The target is the iron-sulfur cluster assembly protein CyaY.

Target sequence: MEIKVFHQLADTLFDEIERDIDTFAEQFDTDIDFESHGNVITITFENNNKIIINTQEPLLQIWMATPQQGYHFENKEGNWICNRSGIPFKQLFSQSVINQIKD

Starting binder: MSAPEMIDMFRYHFILAAYQGDPRALVKAIRYFRILRKRLSEEELRALIRLAMRIYEESVATAGEPKRRSLKDLR

Computed backbone of the complex, before any changes:
């Protein structure tokens, strides 16, 4: 994968994350803030816990970190897939967001 | 906690320290680093240091870029 293609795919994912955060905040009637700066998105929940999503450019990966664990995603045919579990980013991200809301 | 899990936690706190200037996150990142220094091979430790340096350099390079934030006032 070329680095320019990686950046395009990562930018698309970051835009989707931002929209999904707004949807989750509305769905659960809760405040969820994000701050996007450079290649990092920081999502802050009402309990002040955070989810951090960043690019890891030399590996062509997207990393997601929660207070409990980290996930590493590779793009396979347009889909961001966890390289250990095989679970798509959207599923792990949704589960992680819901866990932080309920926590 | 395993070394890979501690590397993830180091990274989590170091990014917060570098991008947001959070002093408590810096303290936590240093604590994880000290443990990892004892457990990692010399080669693994050098890789961790290079990663930390990249995170820091990227945070400095982006300091002048505009931040994007959620629109909290749109209720």
């Amino acid at each position: 994968m070329e680095i320019k293609v990686f950046h395009q795919l990562a930018d698309t994912l970051f835009d989707e994350i931002e929209r999904d955060i707004d949807t989750f905040a509305e769905q659960f009637d809760t405040d969820i803030d994000f701050e996007s700066h450079g290649n990092v998105i920081t999502i802050t929940f009402e309990n002040n816990n955070k989810i951090i999503i960043n690019t890891q450019e030399p590996l062509l990966q997207i990393w997601m970190a929660t207070p409990q664990q980290g996930y590493h995603f590779e793009n396979k045919e347009g889909n961001w897939i966890c390289n250990r579990s095989g679970i798509p980013f959207k599923q792990l991200f949704s589960q992680s967001v819901i866990n932080q809301i309920k926590d | 906690m395993s070394a890979p899990e501690m590397i993830d936690m180091f990274r989590y706190h170091f990014i917060l320290a570098a991008y947001q200037g959070d002093p408590r996150a810096l303290v936590k990142a240093i604590r994880y680093f000290r443990i990892l220094r004892k457990r990692l091979s010399e080669e693994e430790l050098r890789a961790l240091i290079r990663l930390a340096m990249r995170i820091y350099e990227e945070s400095v390079a982006t300091a002048g870029e505009p931040k994007r934030r959620s629109l909290k006032d749109l209720r």

Every structure and outcome here comes from computation, and none from an experiment.

The first step is E58A/R68P/R69N. On the binder's third helix, E58 hydrogen-bonds to target N39. On its short strand, R68 forms a salt bridge with target E18 and pairs backbones with target S36, while R69 bridges to target E35. Honestly, the prediction looks like a step backward, and the starting binder remains the parent sequence. The variant cannot be placed reliably. Proline lacks the amide hydrogen used in strand pairing, and two positive charges leave an acidic surface, so there are several plausible causes.

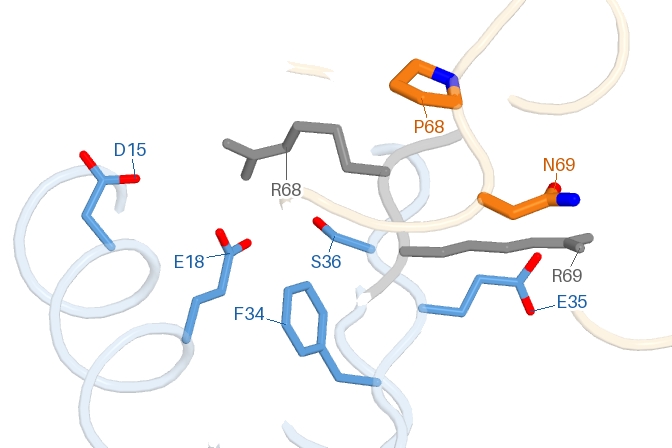
R68P and R69N overlaid on the earlier pose near target E18, E35 and S36, with old side chains gray, new ones orange and target residues blue. Each close-up shows one of several predicted models, with close polar atoms joined by dashes; some don't hold up in repeat predictions, and the text doesn't count them.

Next comes D8V/A63R/R68F. D8, in the first helix, lies against target G70, loop residue A63 grazes target H37, and R68 holds target E18 and S36. The predicted verdict is a loss. No dependable pose emerges. Phenylalanine cannot replace arginine's salt bridge, though either accompanying substitution could also be responsible.

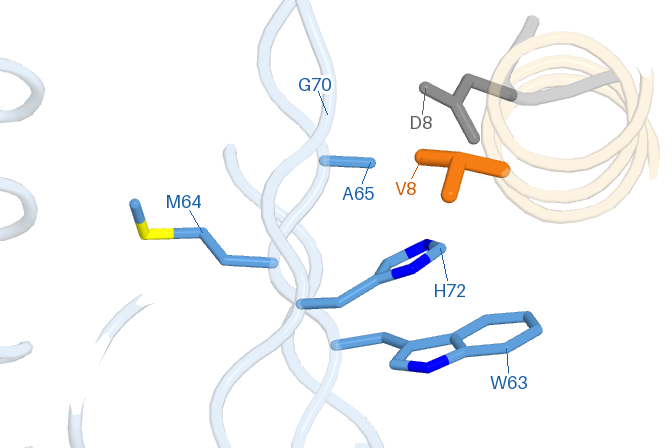
D8V near target W63, G70 and H72.

L16Y/Y19N changes two first-helix residues: L16 rests on target K50 and I52, and Y19 touches target V40 and hydrogen-bonds to target N39. This variant is predicted to bind less tightly than the parent sequence. Its placement is uncertain, but tyrosine may crowd the leucine's site, and asparagine may be too short to cover the valine.

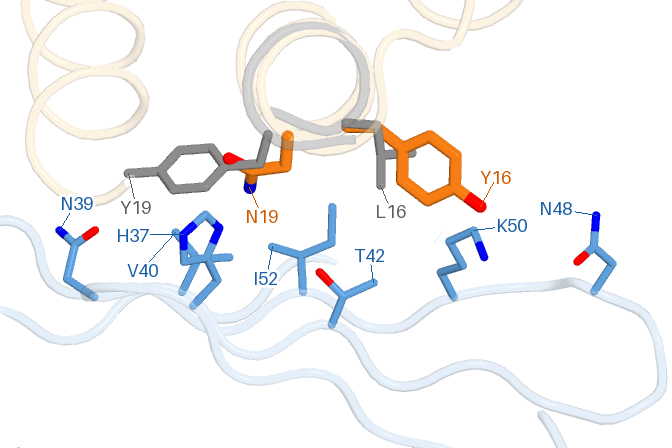
L16Y and Y19N overlaid on the earlier pose beside target N39, V40, K50 and I52.

E65Q removes the charge from a loop residue that only brushes target H37 and G38. It seems inconsequential for predicted binding and is not kept. Q65 makes a hydrogen bond involving the backbone with target H37, yet an extra contact at this margin apparently adds little.

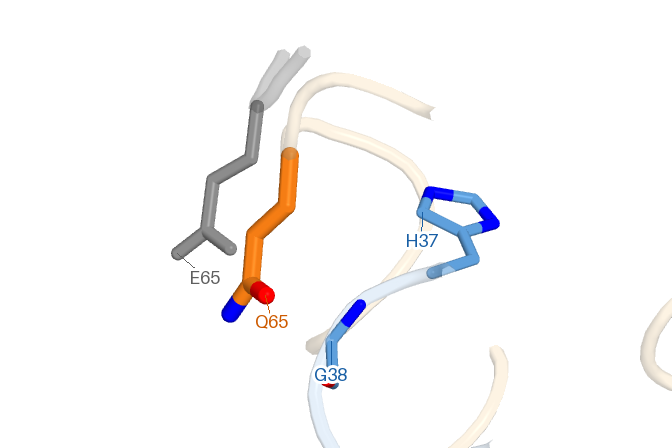
E65Q beside target H37 and G38.

A63P stiffens the same loop, where alanine has only a glancing contact with target H37. With A63P, predicted binding holds steady, and the parent sequence stays. The modelled pose is unreliable, so this is only weak evidence that the position tolerates proline.

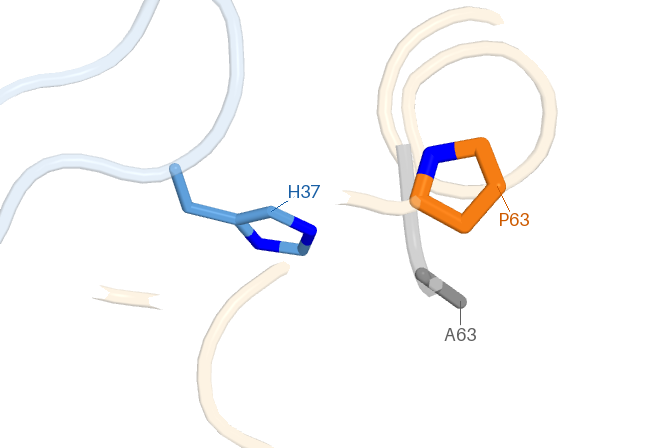
A63P next to target H37.

H13Y/I15Y puts two tyrosines into the first helix. H13 has no consistent target partner, whereas I15 sits against target I52. Engineered into the parent sequence, the pair roughly preserves predicted binding and is set aside. Again the binder's position is unresolved, so contacts cannot explain the result.

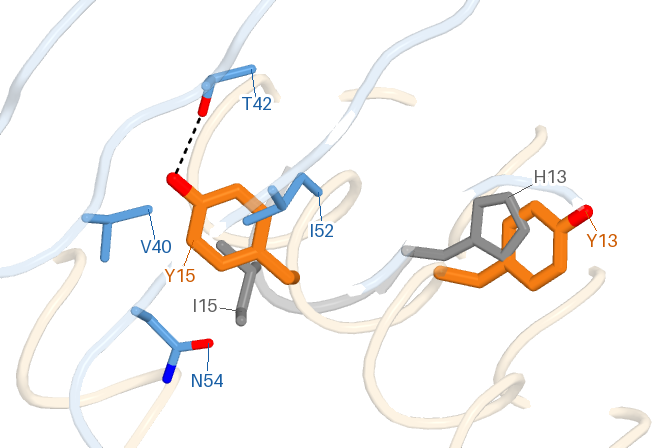
I15Y and H13Y with target V40, T42, I52 and N54.

R11P replaces a first-helix arginine that lies against target W63. Honestly, this mutant looks worse in the prediction. There is no trustworthy pose, but proline interrupts helical hydrogen bonding and probably distorts a helix that presents many of the contacting side chains.

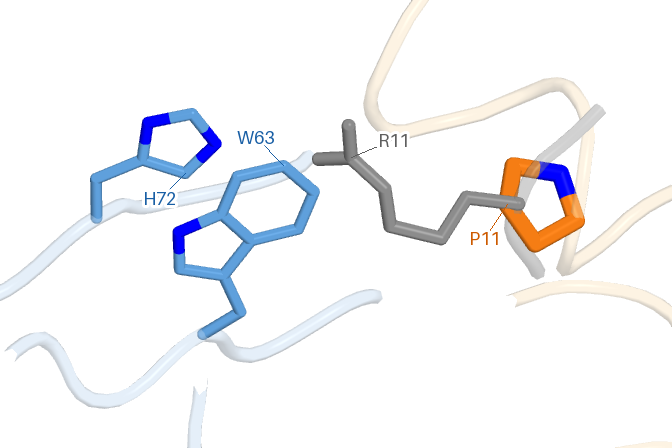
R11P near target W63 and H72.

M9H alters a residue on that helix that leans on target Q69. The computed verdict is neutral, so methionine stays. H9 touches target Q68 instead, and binder R11 gains hydrogen bonds to target H72 and the backbone of target M64. Trading one glutamine neighbor for another seems an even exchange, and the added bonds bring no evident benefit.

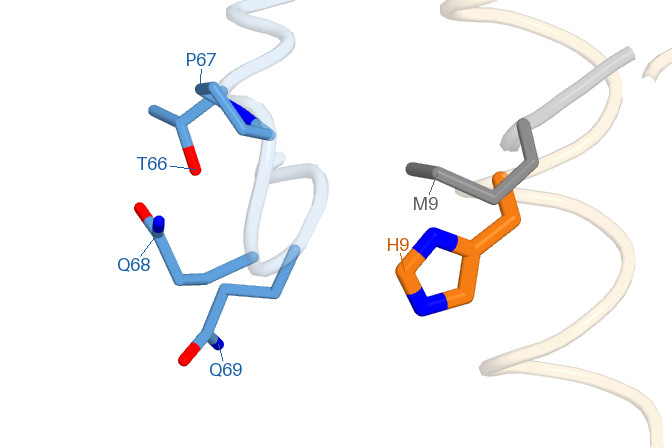
M9H beside the target segment T66 to Q69.

R54S shortens a third-helix side chain that rests on target P58. The variant is expected to bind about as tightly as the parent sequence and is not adopted. Serine merely skims target Q56, suggesting that the contact with proline contributes little.

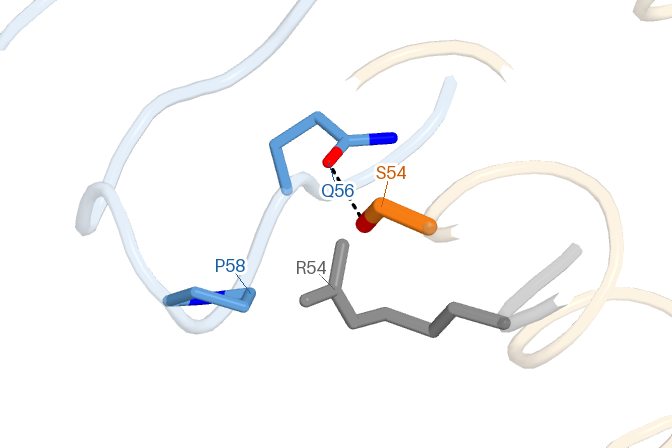
R54S near target Q56 and P58.

P4E/I15Y/R54V revisits two positions and adds one near the start of the first helix. P4 scarcely reaches target R84, I15 contacts target I52, and R54 contacts target P58. The combination seems to make little difference to predicted binding, leaving the parent sequence unchanged. E4 forms a salt bridge with target R84, and Y15 spreads over target V40, I52 and N54, hydrogen-bonding to the last. V54 has no lasting contact. Gains and losses may cancel, or all may be minor, but position 15 appears to have room for a ring.

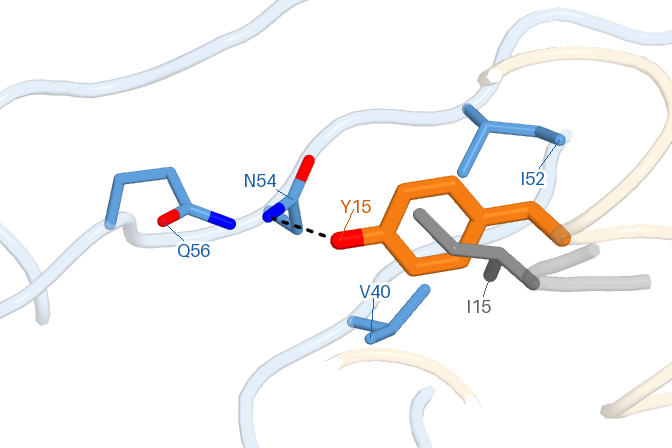
I15Y among target V40, I52, N54 and Q56.

L16F/R69L replaces the leucine on target K50 and I52 and the arginine bridging to target E35. With these substitutions, predicted binding weakens. The complex has no well-defined arrangement. Both aromatics tried at position 16 now appear in losing variants, which could mean a snug site, but the missing salt bridge could equally explain this result.

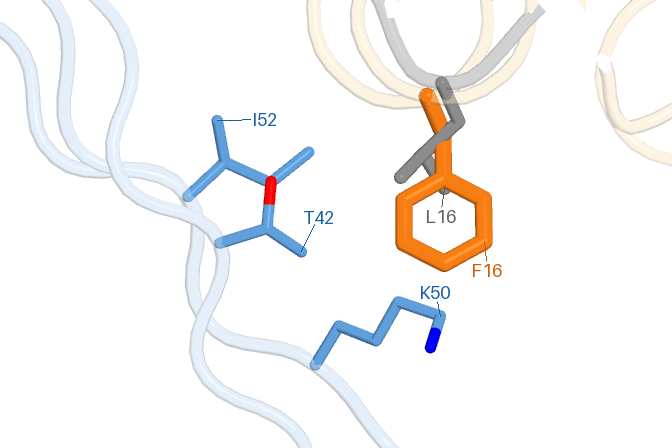
L16F overlaid on the earlier pose near target T42, K50 and I52.

Q20T shortens a first-helix residue in faint contact with target E35, T42 and K50. Placed in the parent sequence, it leaves predicted binding about level and is dropped. The pose is doubtful, though the result fits a glutamine that was contributing little.

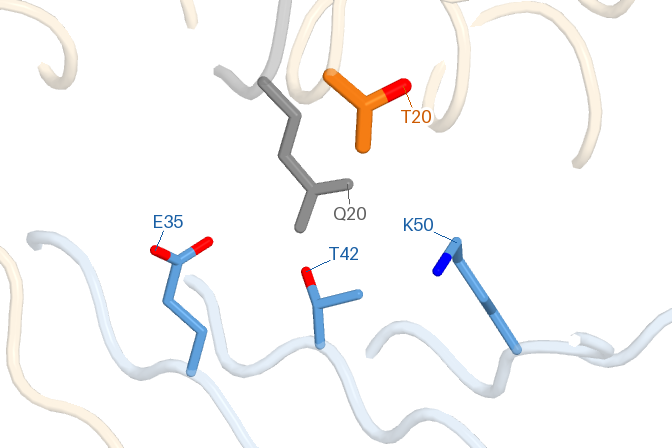
Q20T near target E35, T42 and K50.

P66G changes the loop residue just before the binder's strand, where proline lightly touches target S36 and H37. Honestly, the prediction looks like an improvement, and this becomes the parent sequence. Glycine touches those residues just as lightly, but its neighbors rearrange. K67 gives up target E35 and takes on backbone pairing with target S36, while R69 now pairs with target F34 and reaches target E18 and D22. Y19 gains packing against target H37 as T62 loses it, and R54 hydrogen-bonds to target Q56. Glycine's flexibility probably lets the strand settle one residue along from its earlier alignment.

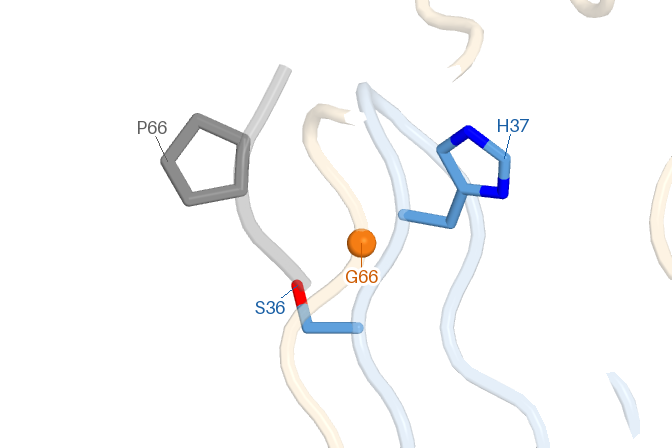
P66G beside target S36 and H37, with the old binder superimposed on the new pose.

G66H/R69I replaces that glycine, still only grazing target S36 and H37, and the arginine that pairs with target F34 and forms salt bridges with target E18 and D22. The predicted verdict is a large loss. No credible pose remains. Isoleucine cannot answer two carboxylates, and histidine may restrict the loop again, but their effects cannot be separated.

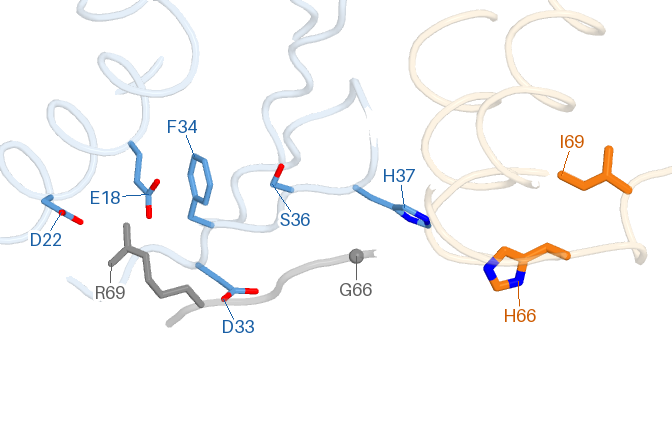
R69I and G66H overlaid on the earlier pose near target E18, D22, F34, S36 and H37.

M9R/L71R introduces two arginines. M9 lies along target Q68 and Q69, and L71, in the tail after the strand, nestles against target D22 and A25. The variant is predicted to bind far less tightly than the parent sequence, and it cannot be positioned with confidence. Since position 9 tolerated histidine, suspicion leans toward losing the leucine's nonpolar packing, although arginine at 9 is never tested alone. Extra positive charge is evidently not enough, even near acidic residues.

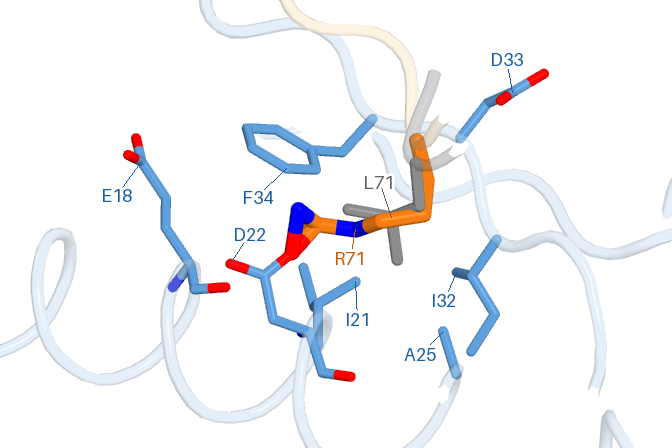
L71R near target E18, I21, D22, A25 and F34.

R11Q/R24E removes two arginines: R11 rests on target W63, and R24, in the second helix, has no regular target contact. The pair seems strongly favorable to predicted binding and is carried forward. Q11 keeps the tryptophan contact and hydrogen-bonds to target Q56, which R54 releases, while D8 gains a hydrogen bond to target W63. E24 stays out of contact. A smaller, neutral residue may fit better at 11, but E24 could act through the binder's fold or overall charge, so neither earns sole credit.

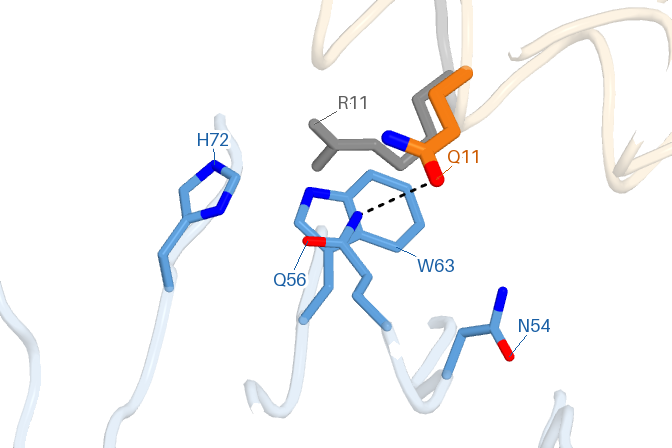
R11Q among target N54, Q56, W63 and H72.

Q11G/E65Q/R69I follows. Q11 engages target Q56 and W63, E65 brushes target S36 and H37, and R69 holds target E18, D22 and F34. With this trio, predicted binding weakens sharply. None of the new residues keeps a steady contact. D8 loses its bond to target W63, K67 its pairing with target S36, and K72 its contact with target D31. R54 and T62 recover some earlier contacts, which does not compensate. E65Q was neutral alone on the starting binder, so likelier causes are the lost salt bridges and a helix loosened by glycine.

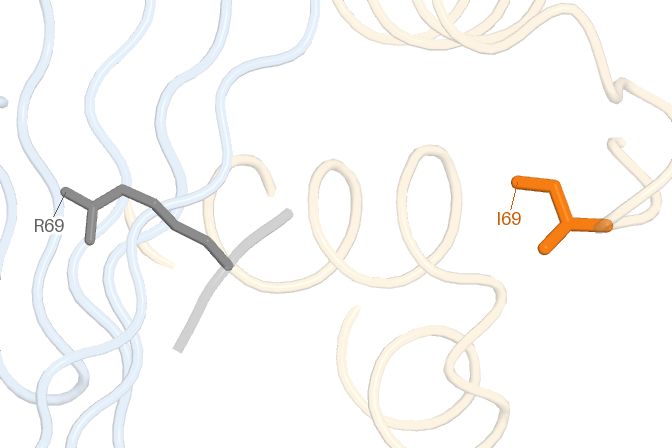
R69I with the old binder superimposed on the new pose, and no target residue near enough to draw.

Q11A/K67R/R68K trims the glutamine on target Q56 and W63 and swaps two basic strand residues. K67 pairs backbones with target S36, while R68 bridges to target D33 and touches target E35. Engineered into the parent sequence, the set tightens predicted binding and is kept. A11 still contacts target W63. R67 retains the pairing and adds a salt bridge to target E18, while K68 keeps only target E35. I15 shifts from target W63 toward V40 and N54, and binder L51 now meets the tryptophan, whose bond to D8 disappears. The new salt bridge and the repacking around a small, helix-friendly alanine are both plausible contributors.

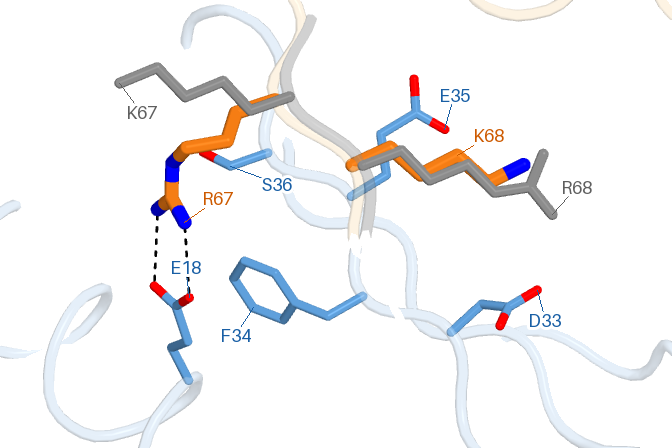
K67R and R68K with target E18 and the strand from D33 to S36.

Y12A/A63G/R69M touches helix, loop and strand. Y12 hydrogen-bonds to the backbone of target K50 and packs against target K50, I52, A65, T66 and P67. A63 grazes target H37, and R69 holds target E18, D22 and F34. Honestly, the prediction looks like a long step backward, with no reliable pose. Removing a broadly packed ring or a double salt bridge could each be costly, and this variant does both.

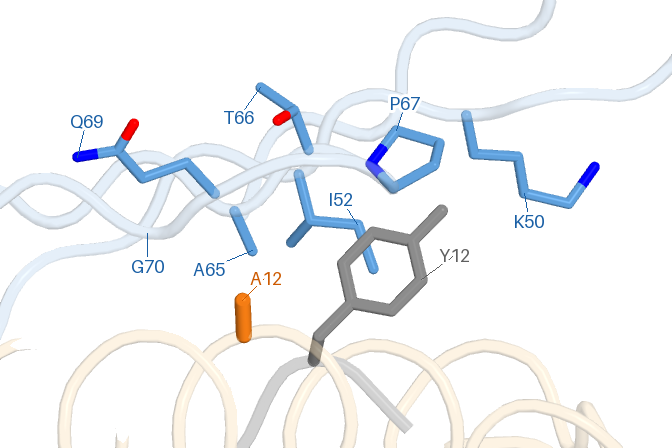
Y12A beside target K50, I52, A65, T66 and P67.

The best design is therefore the parent sequence carrying R11A/R24E/P66G/K67R/R68K. It is predicted to bind far better than the starting binder, with a confidently modelled interface.

Final binder: MSAPEMIDMFAYHFILAAYQGDPEALVKAIRYFRILRKRLSEEELRALIRLAMRIYEESVATAGEGRKRSLKDLR

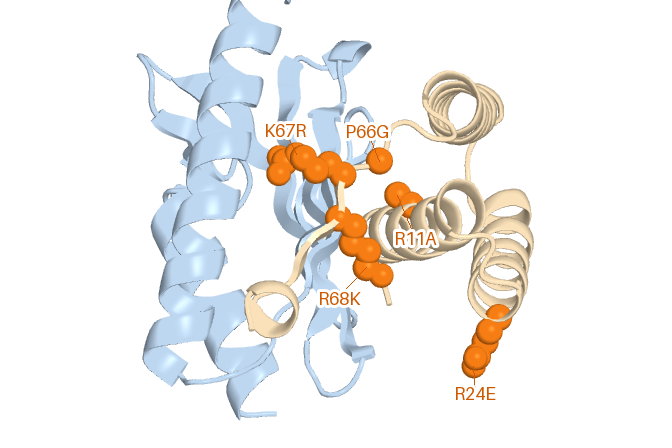
The final complex, with the target pale blue, the binder pale orange and side chains that differ from the start as orange spheres.

The predictions favor a binder that covers CyaY's sheet with a helix and pairs a short strand along target F34 to S36. On the helix, Y12 supplies a ring and a hydrogen bond, I15 and L16 give nonpolar packing around target I52, and Y19 covers target H37 and V40. Position 11, against target W63, does well as glutamine or alanine, in designs that also carry E24. D8 suits the nearby target H72 and R84.

Along the strand, the predictions favor flexible glycine at 66, the only improvement traced to a single substitution, and arginines at 67 and 69 facing target E18 and D22. Beyond it, nonpolar L71 meets target A25, and basic K72 and R75 meet target D31. Every variant lacking R69 fares worse, although each carries other changes too.

The clearest thing to avoid is proline at 11. Glycine at 11, aromatics at 16, proline or phenylalanine at 68, arginine at 71 and alanine at 12 also appear only in predicted losses, always alongside other substitutions. The changes tried at 20, 54 and 65 suggest those positions contribute little.